Nanobody substitutions against an antibiotic biosynthesis monooxygenase

The target was an antibiotic biosynthesis monooxygenase from Lautropia dentalis: MENPALAGDRTMAPGHGRYHNAFFPPPHSGASMSKPVHLFVTLQAKPGQMEALQQAIAGLVAGSRQEAGCVSYNAAYADDGITAYIVEHWKDQAAVDFHNKTPHFIEGVKKLQEHSSNLQIHNVHWLD

The starting nanobody, numbered sequentially along its chain, was: EVQLVESGGGLVQAGGSLRLSCVASGIAVSGRLMAWYRQPPGNERDWVATIVDGGTSYADSVKGRFTVSRDNAKNTLYLQMNSLEPEDTATYYCWDFYQNIWGQGTLVTVSS

Predicted complex (target, then binder):
């Protein structure tokens, strides 16, 4: 099993999580305080379950794209026949918090967990 | 630094019960999507239970026997495991969705 005792390894460098939160301007300076959220999700289907995983992902894509706070929500499948990716762009954390309470998220994540053997989610910052 | 530390594993007879704990630091457990996974010896890691602000969900193999909960004051996630079966033998991991952080795991062995 190559996965992912990502425990400990996935602790963000001490400054990384703090840079997300700690040093941006204070409220009511007249500048926007919201920050976009980018998520990069990787999944591997359990044996024989790629079709079910794809259906779960399709439901998440369709529901998530209807949310006002969703800038983009895209899925891709690797050539190996078992790996999938979801790339998410949310306007800000409030958009993510809303998303996490929707029926399509709750039902979709359950199905992702049921049908995948290696679900990983990364909060990322894209290079220009 | 965000850390998750599991405890409460051990050896138990079939039909017995255990309660696992996952103490978080660097994040508050309140309101977050968090889950328990398990890895049986020689097998892949498999989903057990999820807690999210909107409720809880369970893999079919543990439904009715296991309960996930959290204590926000202690910043701790729990897995109450009842009616344990030998097939529940595994290392159990706590997982935080947004940080993609796993604990070190706690071994549960259920003997017949």
């Amino acid at each position: 099993m190559e996965n992912p005792a990502l425990a400990g390894d996935r602790t963000m460098a001490p400054g990384h999580g703090r840079y997300h939160n700690a040093f941006f301007p204070p409220p009511h300076s007249g500048a926007s305080m919201s920050k976009p959220v980018h998520l990069f999700v990787t999944l591997q289907a359990k044996p024989g379950q790629m079709e079910a995983l794809q259906q779960a992902i399709a439901g998440l894509v369709a529901g998530s794209r209807q949310e006002a706070g969703c800038v983009s929500y895209n899925a891709a499948y690797a050539d190996d026949g078992i790996t999938a990716y979801i790339v998410e762009h949310w306007k800000d954390q409030a958009a993510v918090d809303f998303h996490n309470k929707t029926p399509h998220f709750i039902e979709g994540v359950k199905k992702l967990q049921e049908h995948s053997s290696n679900l990983q989610i990364h909060n990322v910052h894209w290079l220009d | 630094e965000v850390q998750l530390v599991e405890s409460g594993g051990g050896l138990v007879q079939a039909g017995g019960s255990l309660r696992l704990s996952c103490v978080a630091s660097g994040i508050a457990v309140s309101g977050r999507l968090m889950a328990w996974y398990r890895q049986p010896p020689g097998n892949e890691r498999d989903w057990v239970a999820t807690i999210v602000d909107g409720g809880t969900s369970y893999a079919d193999s543990v439904k009715g026997r296991f309960t996930v909960s959290r204590d926000n004051a202690k910043n701790t996630l729990y897995l109450q495991m009842n009616s344990l079966e030998p097939e529940d033998t595994a290392t159990y991991y706590c997982w935080d969705f947004y940080q993609n952080i796993w604990g070190q795991g706690t071994l549960v062995t259920v003997s017949s």

Every structure and outcome described here was computed, so the rankings reflect predictions and no affinity was measured.

Design 1. S57D scored far below the starting nanobody, which remained the parent. S57, in CDR2, had rested against the target's K110. An aspartate might have been expected to pair with that lysine, but the variant could not be placed on the target with confidence. An opposite charge nearby was apparently not enough to make up for replacing the small, neutral serine.

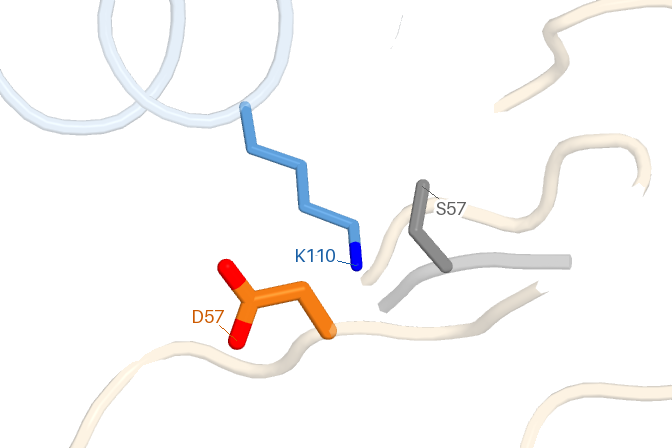
S57D beside the target's K110, with the old side chain in gray, the new one in orange and target residues in blue, as in all the close-ups. Throughout, dashed lines are the polar contacts of just the one model drawn; a bond that most other predictions lack is treated as absent in the text.

Design 2. With F97K, predicted affinity decreased sharply. The CDR3 phenylalanine had lain against F105 and I121 of the target, a hydrophobic patch formed by a helix and a strand. The lysine variant had no reliable binding mode, plausibly because its charged tip would have to shed water on a surface that offered nothing to pair with.

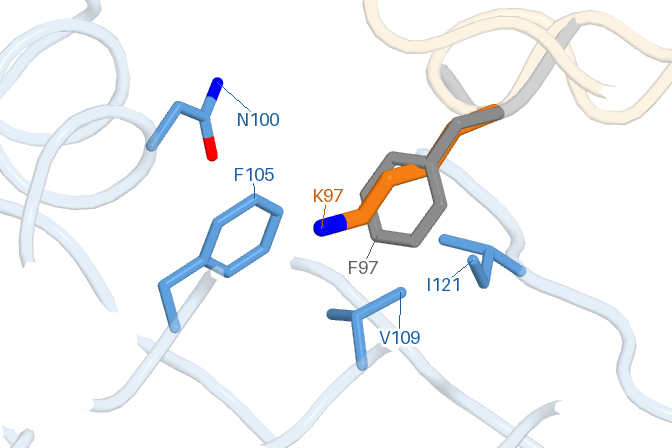
F97K overlaid on the parent's pose, with target residues N100, F105, V109 and I121.

Design 3. N100F, in the nanobody's CDR3, ranked much lower than the parent. The asparagine had only grazed the target strand from L119 to H122, and with phenylalanine the model no longer settled on a pose. Such light contact did not explain so large a loss, though the ring may have been too bulky for the edge of the strand.

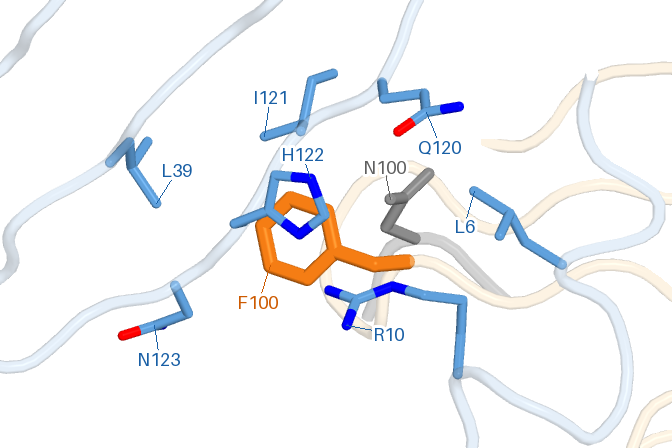
The nanobody's N100F superposed on the parent's pose, near target residues that include Q120, I121, H122 and N123.

Design 4. T50L was expected to hurt binding severely. T50 in CDR2 had hydrogen-bonded to the target's Q113, as had the nanobody's framework residues Y37 and W47. Leucine is larger and has no hydroxyl, and no dependable complex emerged. Either the extra bulk or the missing hydrogen bond could have been responsible.

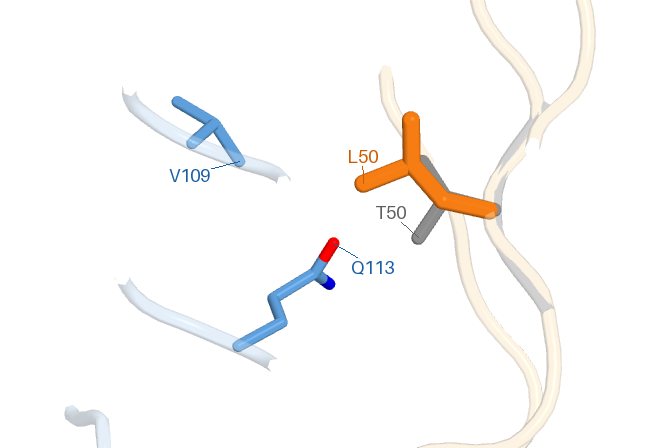
T50L shown on the parent's pose, with the target's V109 and Q113.

Design 5. T50V also scored far below the parent, again without a trustworthy pose. Valine has nearly the same shape as threonine, with a methyl in place of the hydroxyl, so bulk was an unlikely cause here. The simplest reading of both substitutions was that the hydrogen bond to the target's Q113 mattered.

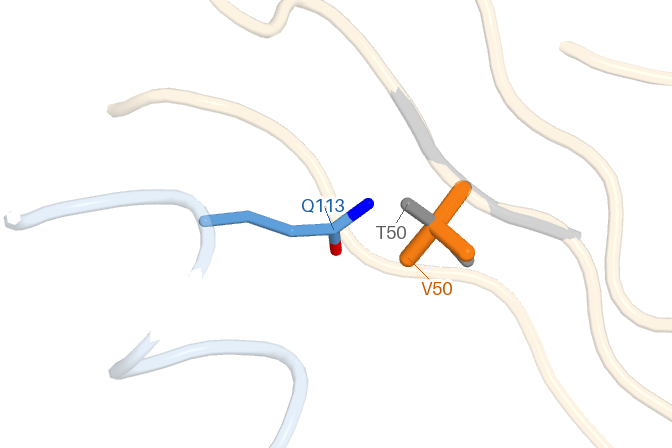
T50V overlaid on the parent's pose, next to the target's Q113.

Design 6. G55Q increased predicted affinity and became the parent. The CDR2 glycine had made no lasting contact, whereas glutamine reached I106 on a target helix. Its methylene groups can cover a hydrophobic side chain while the amide stays in water, which may account for the gain. The design ranked higher even though the nanobody's D53 lost its packing and salt bridge with the target's K101.

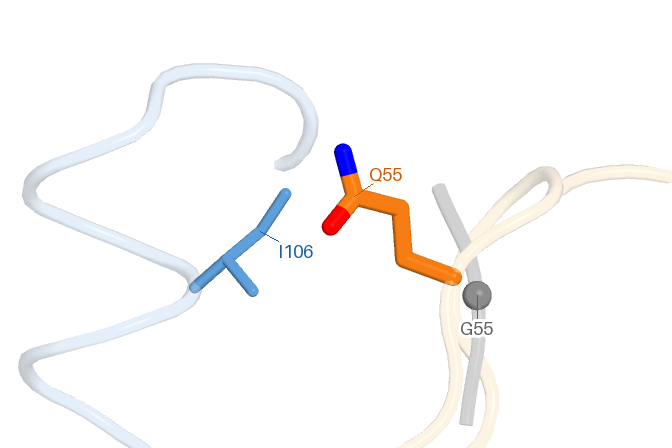
G55Q and the target's I106.

Design 7. T50L, tried this time with Q55 in place, ranked far lower than the parent. The threonine's hydrogen bond to the target's Q113 was again removed, and the placement of the nanobody again became uncertain. The added contact at position 55 did not make leucine tolerable.

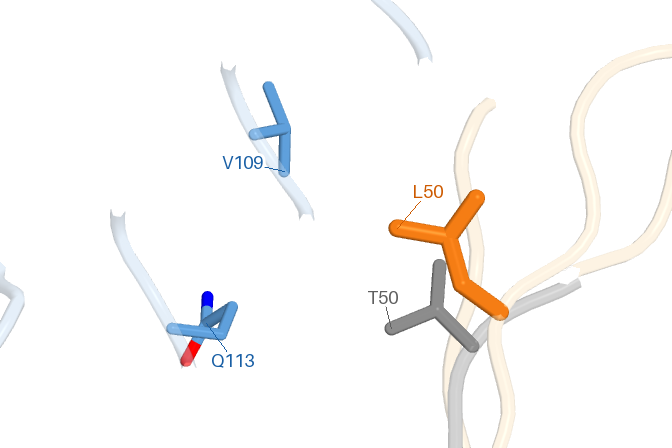
T50L in the Q55 background, with target residues V109 and Q113.

Design 8. L33G scored about level with the parent and was not kept. The CDR1 leucine had touched the target's F105, and glycine made no consistent contact. CDR2 seemed to compensate: V52 left the target's I106 for its N100 and F105, and D53 returned to the target's K101. The nanobody's N100 also lost a hydrogen bond it had in this parent, to the backbone of the target's I121. The leucine thus appeared dispensable, perhaps because a neighbor could cover F105.

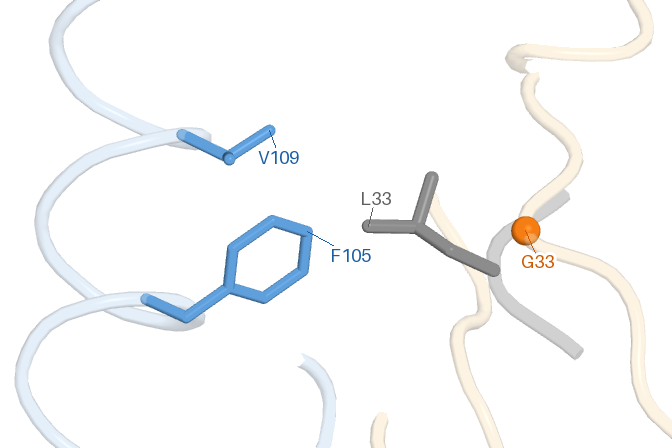
L33G with the target's F105 and V109.

Design 9. For L33D, predicted affinity fell steeply, and the model found no convincing arrangement of the two proteins. Since glycine had been tolerated, losing the leucine's contact with the target's F105 was probably not the problem. More likely, a carboxylate was costly to bury beside that aromatic ring.

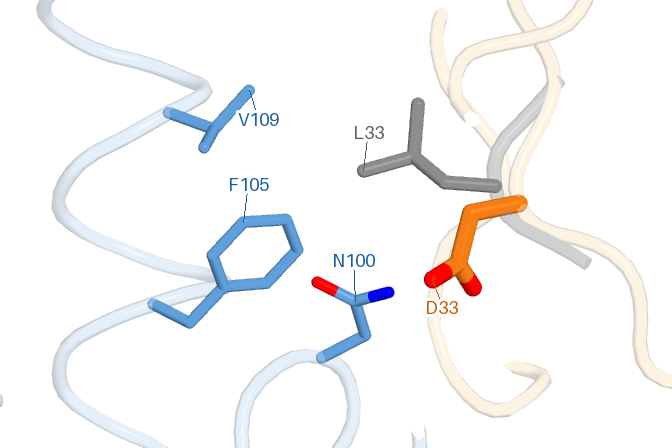
L33D superposed on the parent's pose, with target residues N100, F105 and V109.

Design 10. F97L ranked higher than the parent and was carried forward together with Q55. Leucine kept the contact with the target's I121 but gave up the one with F105. Around it, the nanobody's Y98 gained packing against the target's L39, and D53 regained packing against K101. Meanwhile, W95 came away from the target's I121, and the nanobody's N100 lost its hydrogen bond to that residue's backbone. A smaller side chain that was still hydrophobic may have let CDR3 settle more comfortably against the target's strands.

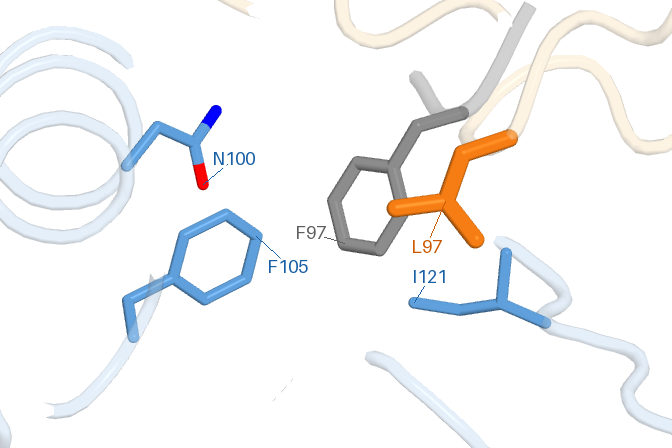
F97L among the target's N100, F105 and I121.

Design 11. Y98F was expected to hurt considerably. In the parent, this CDR3 tyrosine lay against the target's L39, V96, N100 and I121, hydrogen-bonded to its N100, and used its own backbone to hydrogen-bond to its N123. Phenylalanine merely brushed the target's N100. The nanobody's N100 recovered its hydrogen bond to the target's I121 backbone, but that did not compensate. As the substitution removed only a hydroxyl, that group probably held the ring in place.

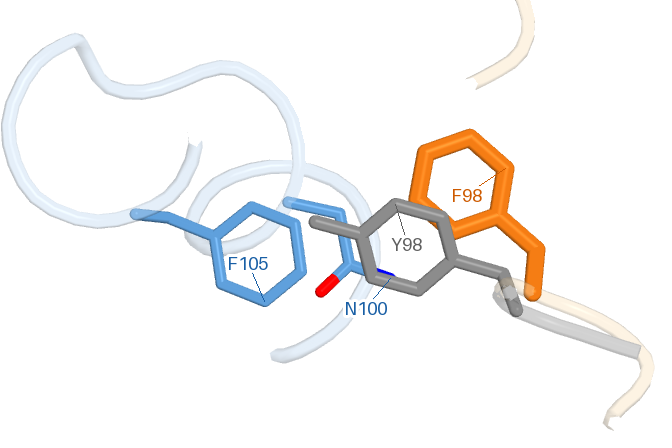
Y98F with the target's N100 and F105, the parent nanobody overlaid on the variant's pose.

Design 12. L97K scored far below the parent. It exchanged leucine's contact with the target's I121 for a charged side chain, and no credible pose remained. Lysine had now fared poorly in place of both phenylalanine and leucine, which suggested that position 97 needed to stay nonpolar.

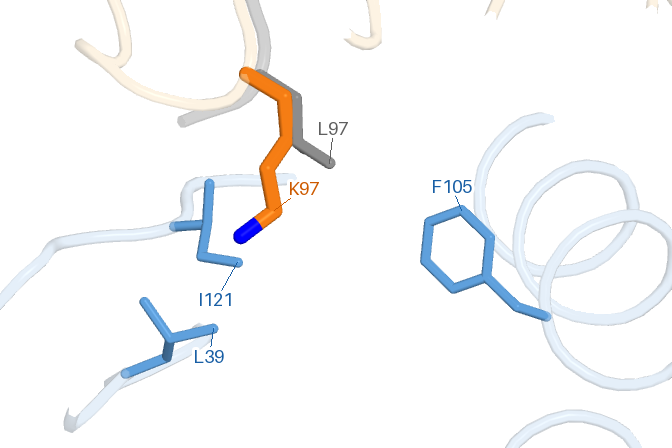
L97K shown on the parent's pose, with target residues L39, F105 and I121.

Design 13. Y98R decreased predicted affinity, though less steeply than Y98F had. Arginine abandoned the tyrosine's contacts, lying instead against the target's Q93 and forming a salt bridge with its D97. The whole pose shifted, and the nanobody's L33 and Q55 lost their contacts with the target's V109 and I106, respectively, while the nanobody's N100 regained its hydrogen bond to the I121 backbone. The salt bridge may have softened the loss, but it seemed a poor trade for a well-seated tyrosine.

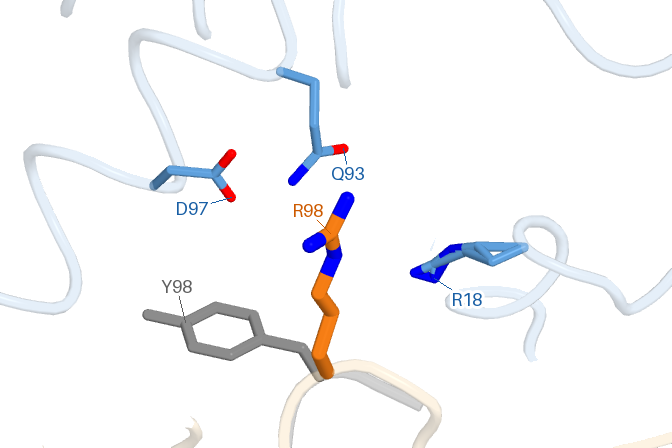
Y98R with the target's R18, Q93 and D97, the parent nanobody overlaid on the variant's pose.

Design 14. N100K in the nanobody ranked far lower than the parent. The asparagine had sat against the target's Q120. Lysine contacted H122 instead, and the nearby Y98 lost its packing on the target's L39. Taken with N100F, this suggested that larger side chains here, whether aromatic or charged, disturbed the way CDR3 met the target.

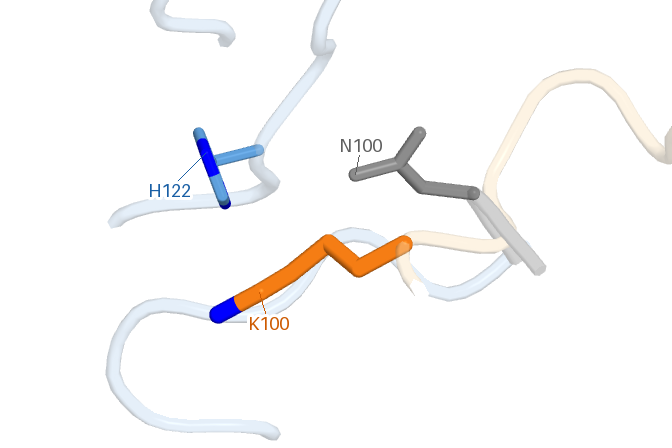
The nanobody's N100K beside the target's H122, with the parent superposed on the variant's pose.

Design 15. W95F scored far above the parent and replaced it, with Q55 and L97 retained. The tryptophan at the base of CDR3 had packed against the target's L119, which phenylalanine only skimmed, and the nanobody's L33 lost its contact with the target's V109. These contacts did not explain the improvement. The smaller ring may have relieved crowding, but that remained a conjecture.

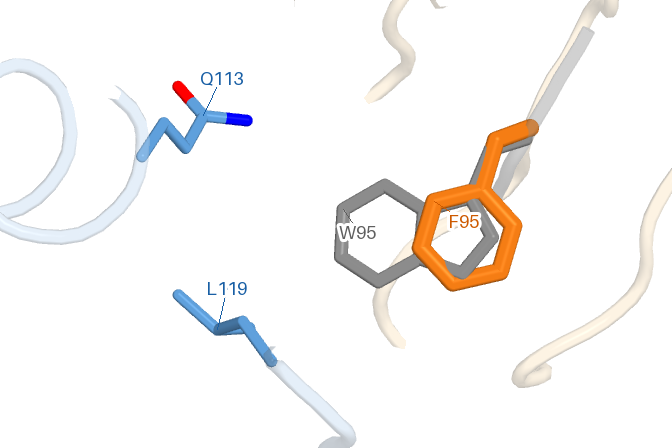
W95F with target residues Q113 and L119.

Design 16. With S57K, predicted affinity dropped heavily. The serine had still been resting on the target's K110, and the lysine variant could not be positioned reliably. Repulsion between the lysines might have contributed, but aspartate had also scored far lower here. A preference for a small, uncharged side chain fitted both results better.

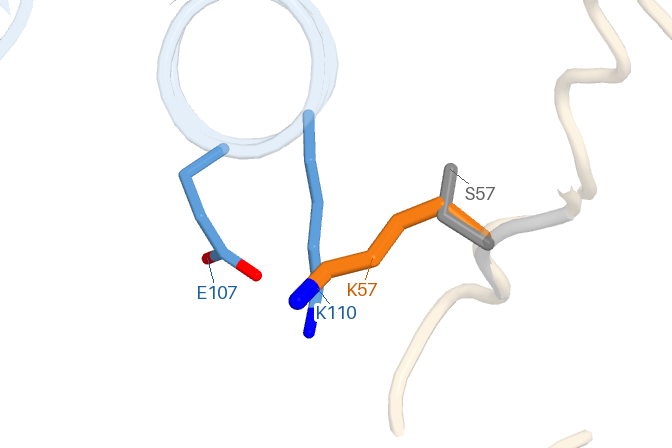
S57K overlaid on the parent's pose, near the target's E107 and K110.

Design 17. Y98F, now in the F95 background, ranked much lower than the parent. This time the ring stayed against the target's N100 and I121 and also touched F105, but it lost L39, V96 and the hydrogen bonds to the target's N100 and N123. The nanobody's L33 regained the target's V109, while D53 lost the salt bridge to K101 that it had in this parent. Even with the ring still packed, the outcome was poor, which again pointed to the hydroxyl.

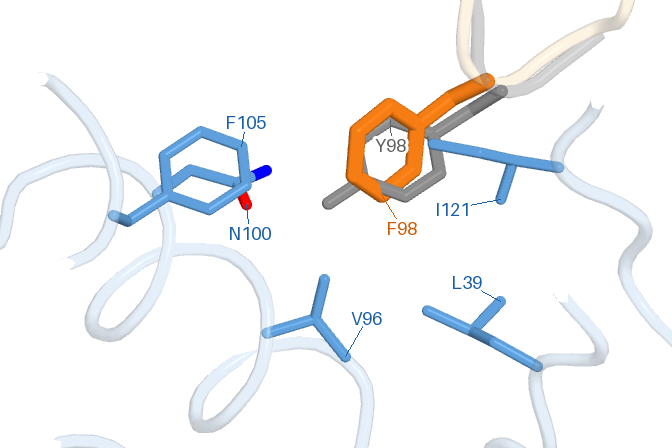
Y98F in the F95 background, with target residues L39, V96, N100, F105 and I121.

The best design overall was design 15, which combined G55Q, W95F and F97L. It scored far above the starting nanobody and had a confidently predicted interface. Its sequence was: EVQLVESGGGLVQAGGSLRLSCVASGIAVSGRLMAWYRQPPGNERDWVATIVDGQTSYADSVKGRFTVSRDNAKNTLYLQMNSLEPEDTATYYCFDLYQNIWGQGTLVTVSS

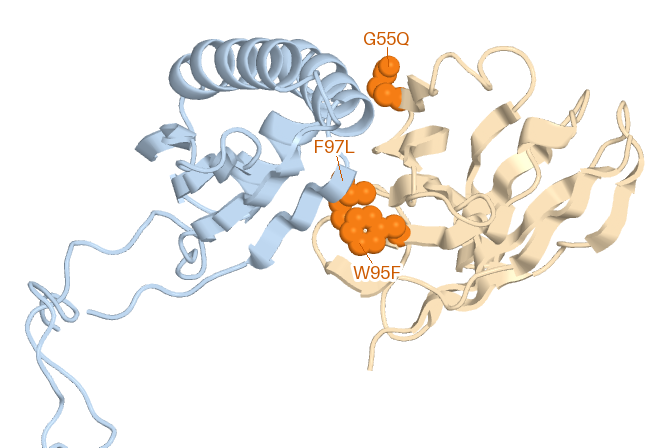
The final complex, with the target in pale blue, the nanobody in pale orange and the substituted side chains as orange spheres.

The predictions favored a binder with well-placed hydrogen bonds and moderately sized hydrophobic side chains. Two nanobody hydroxyls stood out: that of Y98, which bonded to the target's N100 while the ring lay among L39, V96 and I121, and that of T50, which joined Y37 and W47 around the target's Q113. Beside them, leucine at position 97 against the target's I121 and phenylalanine at position 95 each ranked higher than the larger aromatic it replaced, and glutamine at position 55 usefully reached the target's I106. The nanobody's S57 and N100 were best left small and neutral, whereas L33 could be reduced to glycine with little change. Salt bridges from the nanobody's D46 to the target's K46 and from D53 to K101 were present in the final model, although neither acidic residue was substituted to test its value.

The changes to avoid, by these predictions, were removing the hydroxyl at nanobody position 50 or 98, enlarging position 100, placing aspartate at 33 or lysine at 97 beside the target's hydrophobic patch, and putting either charge at 57. Every substitution that introduced a charged side chain ranked lower than its parent, even the one that formed a new salt bridge.